Q: What is the target, and where does the binder sit?

A: It is a DUF4864 domain-containing protein from Rhodobacterales. The site spans helices, strands and loops, with hydrophobic patches and several charged side chains. All structures and binding outcomes here come from computation, not measurement.

Q: The target sequence is: MRFLKILAIVAVMNPLVAQAQVGDQARAYGALERTVLGQMEAFRDGDLTAAFEFASDDIQRYFGSPEVFGMMVARGFSMVVDPEDVTFLDNRPEGRSVWQKVLVKSKSGESFVLDYELVPDSEGWKINAVLPVPASGLSA

The starting binder, a nanobody numbered sequentially along its chain, is: QVQLVESGGGLVQPGGRLRLSCAASGFTFDIFSMQWYRQSPGTERELVAAISMLSGRTDYGDSVKGRFTISRDNAKTTVYLEMNSLKPEDTATYYCSAIQFFSRYWGRGTQVTVSS

A model of the two together, with the target as the first chain:
């Protein structure tokens, strides 16, 4: 009973505690990192509408809906849906874009380097592309 | 098979003009953002120009802004780079690139040489 009430508070969830942890994590990172982590957190929570809102306008028009977007991400890039670990590597500007390399460890223990294209808009940074960095590209 | 085929390169004098074309096939052109990159021997590949997939929003590298114009013709599945006021520093291999969220393709490049 008491343990279930604590779990219900954790399920209802101490939404202040959960939001505070997300908020504190977001404050520890810069705007680019917060954007990437925000989309990953939305995927982890199953909030496809929120995850879709992190995508650029062009990407949103192409996919048409959060559900289609979420299915394509889950099929092609499942490591960003519920990563075990995320490490931000170097980034570089290219025109108005910033390309952010991100090291992702999946729950299966595999590591991936992903190159995120972030573009600015009126509400901050949006994700426009997520490209795998192949092992040959890393060694070159 | 995806192909990006650049053309229109060549030798031109300083102050001259060239128009590059990149003919695309094997993918849905309309939903890819298109870019031109360039590379000289011993340097890293650098962004020259980009054009977004649907809206046609453009972006340029600082060294070419005001001199180069990117455009696209979705009916012909072709992206263009109009190059004006060419300088010796513009000498490079020019590559066409296409990006759609998870995918990137590269052309084989076309040589542009600006010398007197």
């Amino acid at each position: 009973m008491r343990f279930l009430k604590i779990l219900a508070i954790v399920a209802v969830m101490n939404p202040l505690v959960a939001q505070a942890q997300v908020g504190d994590q977001a404050r520890a990172y810069g705007a680019l990192e917060r954007t990437v982590l925000g989309q990953m957190e939305a995927f982890r929570d199953g909030d496809l509408t929120a995850a879709f809102e992190f995508a650029s306008d062009d990407i949103q028009r192409y996919f048409g809906s959060p559900e289609v977007f979420g299915m394509m991400v889950a099929r092609g890039f499942s490591m960003v849906v519920d990563p075990e670990d995320v490490t931000f590597l170097d980034n570089r500007p290219e025109g108005r874009s910033v390309w952010q390399k991100v090291l992702v460890k999946s729950k299966s223990g595999e590591s991936f380097v992903l190159d995120y294209e972030l573009v600015p808009d009126s509400e901050g940074w949006k994700i426009n592309a997520v490209l795998p960095v192949p092992a040959s590209g890393l060694s070159a | 098979q995806v192909q990006l085929v650049e053309s229109g390169g060549g030798l031109v004098q300083p102050g001259g003009r060239l128009r590059l074309s990149c003919a695309a096939s094997g993918f849905t052109f309309d939903i890819f953002s298109m870019q031109w990159y360039r590379q000289s021997p011993g340097t890293e590949r650098e962004l020259v120009a980009a054009i977004s997939m649907l809206s046609g929003r453009t972006d340029y590298g600082d060294s070419v802004k005001g001199r180069f114009t990117i455009s696209r013709d979705n009916a012909k599945t072709t992206v263009y780079l109009e190059m004006n006021s060419l300088k010796p520093e513009d000498t490079a291999t020019y590559y066409c690139s296409a990006i759609q969220f998870f995918s990137r393709y590269w052309g084989r490049g076309t040589q542009v040489t600006v010398s007197s």

How do they meet?

A: The binder's CDR3 lies against target residues including I59, V73, F77, W99, V130 and L131. CDR1 touches target Y62, CDR2 reaches target D58, R61 and R96, and the framework meets target E94. Each mutant is built on the running best and compared with it.

Q: What do F101→V and S103→E do in CDR3?

A: Together they are predicted to boost binding, and both carry forward. F101 lay against target I59, F69 and the stretch from I127 to V130. The smaller valine touches target I59 and F63 and keeps the backbone hydrogen bond with V130. Binder position 103 only grazes target L131 either way, while binder Q100 gains a hydrogen bond to target Y62. The loop may settle better, but neither swap can be credited alone.

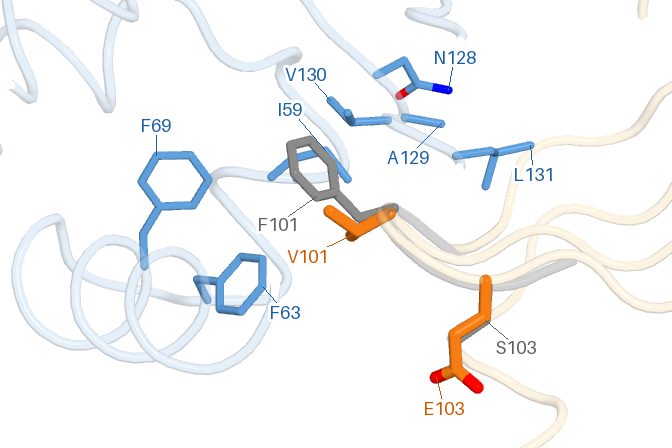
F101→V and S103→E near target I59, F63, V130 and L131, with old side chains gray, new ones orange and target residues blue. Here and below, any dashes link polar atoms that lie close in one sampled model; the discussion ignores those that don't recur across predictions.

Q: How about R104→Y, also in CDR3?

A: It is expected to hurt badly. Arginine rested on target L131, and with tyrosine the binder cannot be placed reliably. A rigid ring may be a poor substitute for a flexible, charged chain.

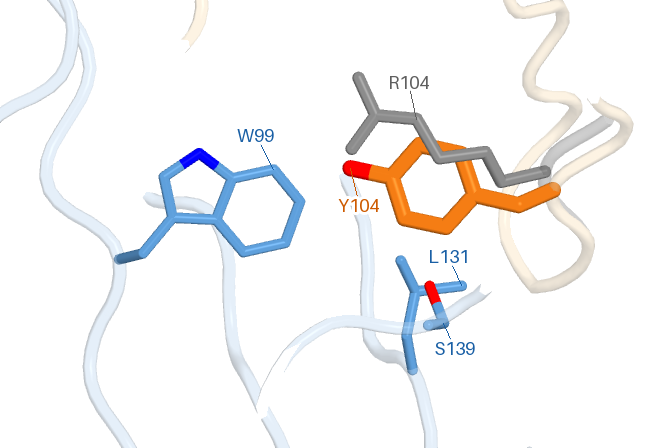
R104→Y with target W99, L131 and S139.

Q: And S55→V in CDR2 with I99→T in CDR3?

A: This pair is computed to be highly unfavorable. Binder S55 hydrogen-bonded to target D58, and binder I99 leaned on target W99. Valine lacks serine's hydroxyl and threonine offers less hydrophobic surface than isoleucine, so either could matter. The mutant's placement is too uncertain to show new contacts.

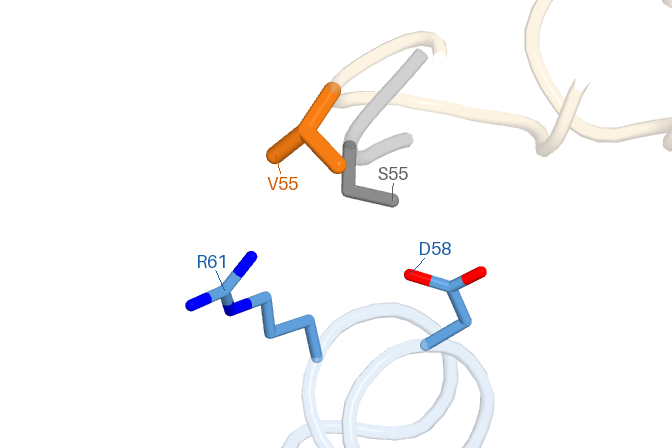
S55→V with target D58 and R61.

Q: What about S55→K alone?

A: That is predicted to diminish binding. The hydrogen bonds to target D58 disappear, lysine finds no lasting partner, and binder M53 loses touch with target I59. Despite the nearby acid, a short hydrogen-bonding side chain seems to fit better than a long, positive one.

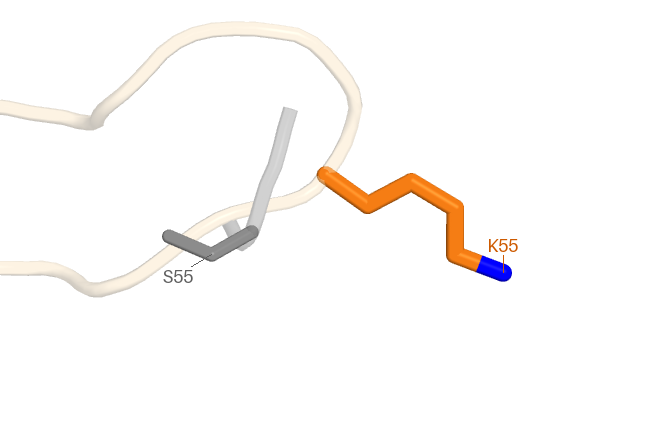
S55→K in the binder.

Q: How does F102→S fare in CDR3?

A: It is predicted to be harmful. The ring covered target V73, F77 and V130, whereas serine reaches only F77. A small polar group probably leaves this hydrophobic patch poorly filled.

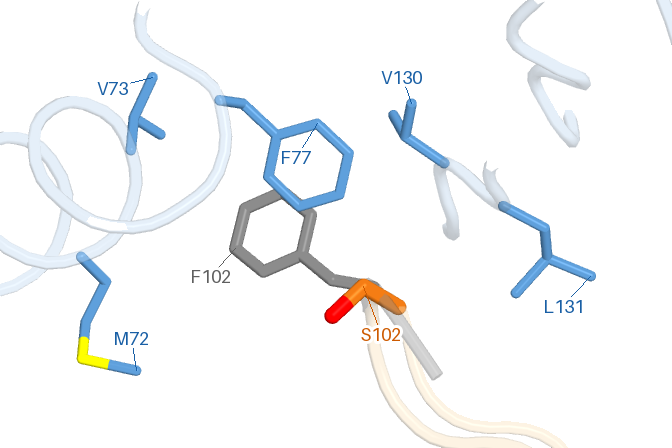
F102→S with target M72, V73, F77 and V130.

Q: What happens with I99→L in the same loop?

A: This swap is expected to help, and it joins the running best. Leucine keeps the contact with target W99 and adds target A129 and L131. Binder R104 now meets W99 too, though binder M53 loses target I59. Leucine and isoleucine are the same size, so the different branching probably suits this surface.

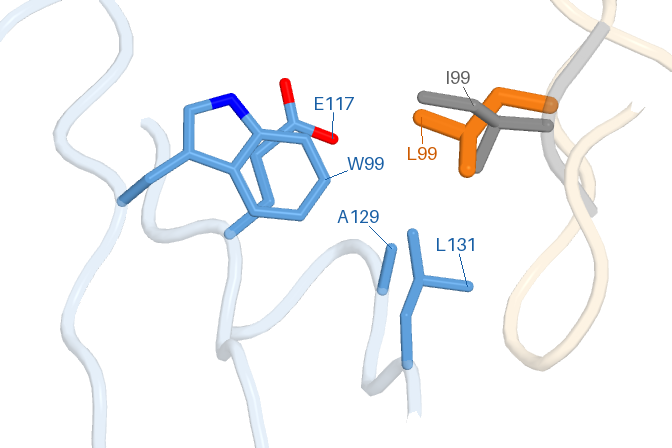
I99→L with target W99, E117, A129 and L131.

Q: And I31→G in CDR1 with L54→F in CDR2?

A: The combination is computed to be favorable, and both swaps stay. Glycine gives up most of isoleucine's contact with target Y62. Leucine touched only target R61, while phenylalanine spreads across D58, R61 and Y62. The ring may take over space beside Y62, though the two effects cannot be separated.

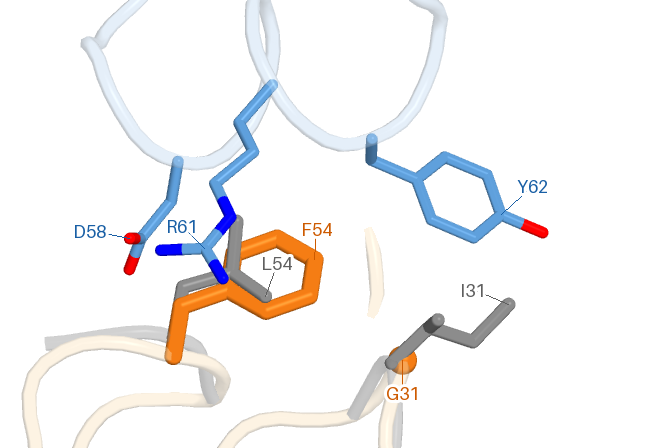
I31→G and L54→F with target D58, R61 and Y62.

Q: What does D59→E do in CDR2?

A: It is predicted to diminish binding sharply. Like aspartate, glutamate lies against target G95 and R96 and hydrogen-bonds to the R96 backbone. It even adds a salt bridge with R96, so the contacts do not explain the result. An extra charge pair is no guarantee of improvement.

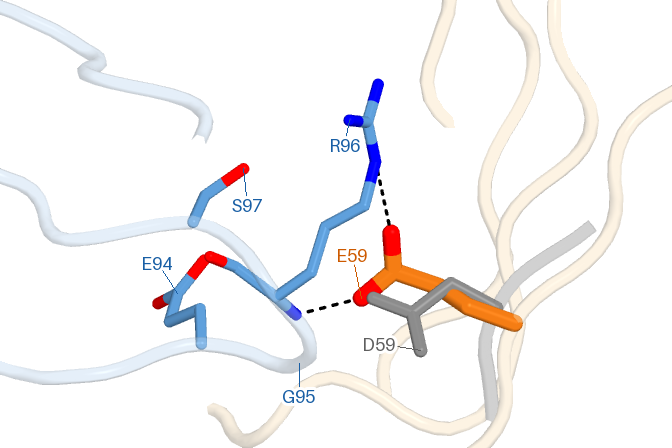
D59→E with target E94, G95, R96 and S97.

Q: How about G31→Y in CDR1?

A: Tyrosine is expected to hurt considerably. It presses on target Y62, which glycine only brushed, but the binder shifts and its R104 loses target L131. The added bulk may gain a local contact at the expense of the overall fit.

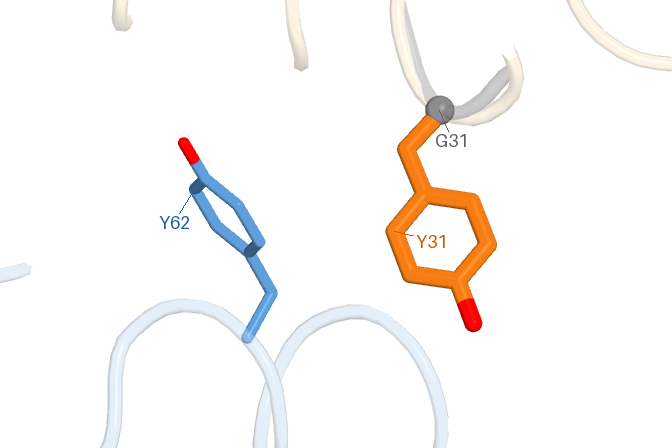
G31→Y with target Y62.

Q: What comes of F54→K with R57→H in CDR2?

A: They are predicted to be very harmful together. Binder F54 covered target D58, R61 and Y62, and binder R57 sat near the like-charged target R96. No dependable arrangement emerges for the mutant. Histidine might ease one repulsion while lysine removes the ring and creates another near R61, but neither swap is isolated.

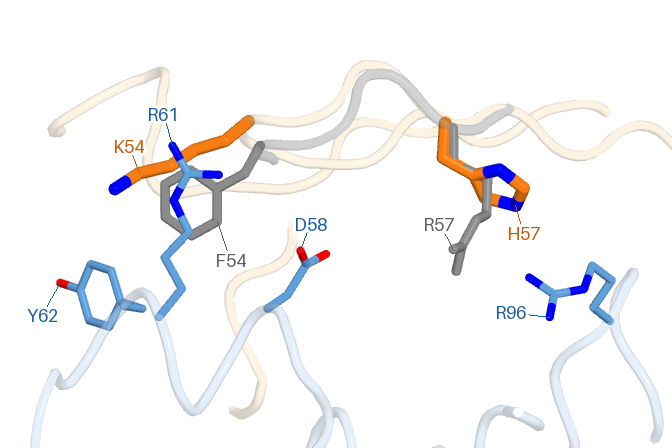
F54→K and R57→H with target D58, R61, Y62 and R96.

Q: And F54→Y?

A: It is predicted to be helpful, giving a new running best. Tyrosine touches the same target residues, D58, R61 and Y62. Its hydroxyl may suit these polar surroundings, although no new contact accounts for the gain.

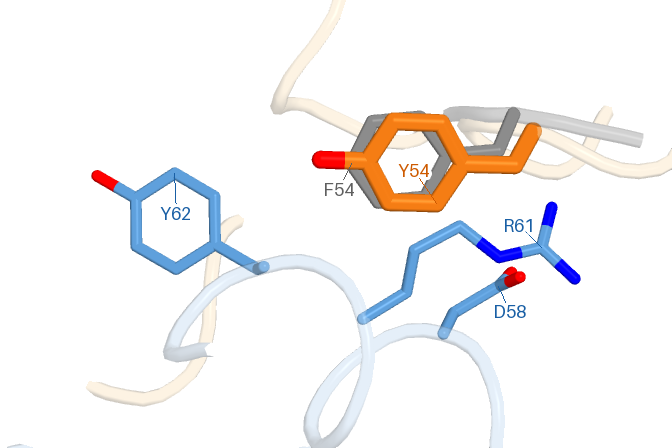
F54→Y with target D58, R61 and Y62.

Q: What about S55→L with R57→Q in that loop?

A: This mutant is computed to be strongly unfavorable. By now binder S55 only skims target D58, and binder R57 remains near target R96. The mutant has no trustworthy placement. Leucine may be too bulky, or arginine more useful than its charge suggests.

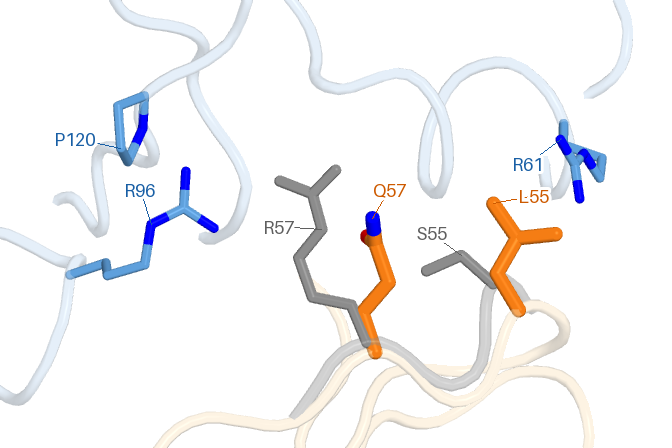
S55→L and R57→Q with target R61, R96 and P120.

Q: How do D59→E in CDR2 and F102→L in CDR3 fare together?

A: They are expected to hurt greatly. Binder D59 met target G95 and R96, and binder F102 nestled among target M72, V73, F77 and V130. The new contacts cannot be modelled with confidence. Since D59→E alone is already predicted to be very harmful, this says little about leucine.

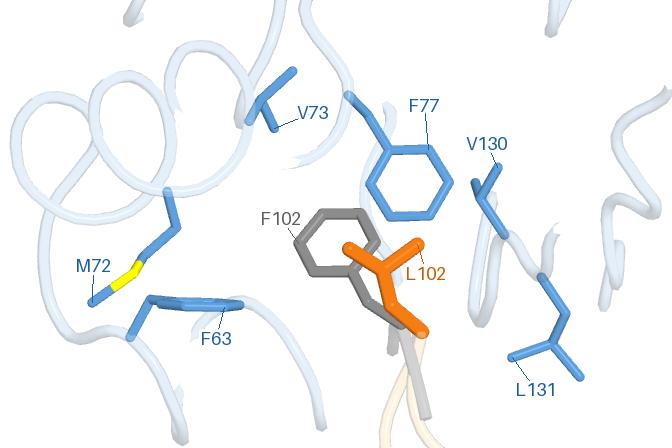
F102→L with target M72, V73, F77 and V130.

Q: What does V101→E do in CDR3?

A: Glutamate is predicted to diminish binding severely. Valine sat against target I59 and F63, with its backbone hydrogen-bonded to V130, and the mutant's position on the target is unclear. Burying a charge among those hydrophobic side chains is probably costly.

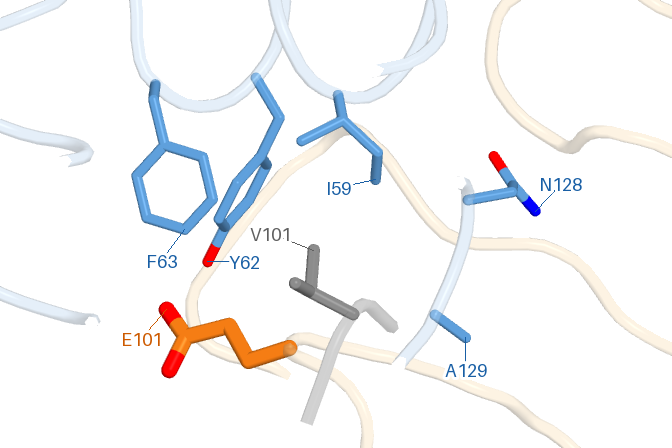
V101→E with target I59, Y62, F63 and A129.

Q: And R104→G?

A: That swap is computed to be very unfavorable. Arginine lay along target W99 and L131, while glycine keeps only a faint touch on L131. The long side chain probably supplies packing that glycine cannot.

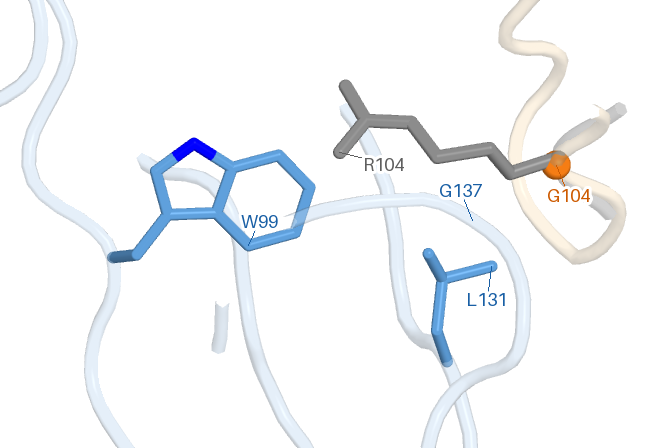
R104→G with target W99, L131 and G137.

Q: Which design is best overall?

A: The one carrying I31→G, L54→Y, I99→L, F101→V and S103→E. Together these are predicted to boost binding greatly over the start, and the interface is modelled with confidence.

Its sequence is: QVQLVESGGGLVQPGGRLRLSCAASGFTFDGFSMQWYRQSPGTERELVAAISMYSGRTDYGDSVKGRFTISRDNAKTTVYLEMNSLKPEDTATYYCSALQVFERYWGRGTQVTVSS

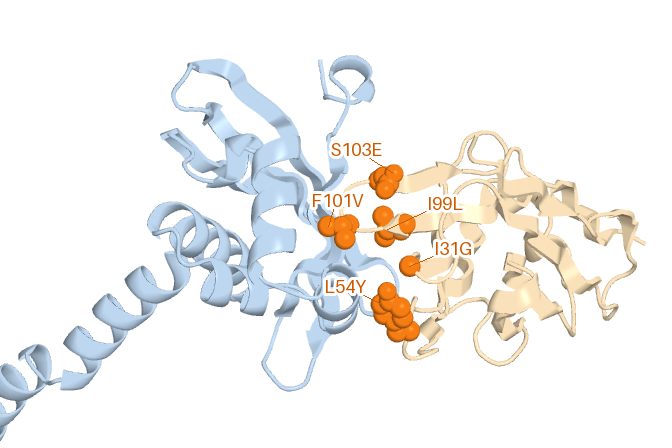
The final complex, with the target pale blue, the binder pale orange and side chains that differ from the start as orange spheres.

Q: So what does this target want from a binder?

A: The predictions favor a hydrophobic CDR3 of the proper shape: L99 against target W99, A129 and L131, V101 against target I59 and F63 with a backbone bond to V130, and the F102 ring on the target's V73 and F77 patch. Arginine at binder position 104 extends that packing.

In CDR2 they favor a ring at 54, preferably tyrosine, across target D58, R61 and Y62, along with a small serine at 55 and aspartate at 59 beside target G95 and R96. Framework Y37 and L47 meet target E94, though no swap tests them.

They disfavor glutamate at binder positions 59 and 101, serine at 102, tyrosine or glycine at 104, lysine at 55 and a bulky tyrosine at 31. Nor do they support replacing binder R57 just to relieve its like-charge pairing, although it only ever changes alongside another swap.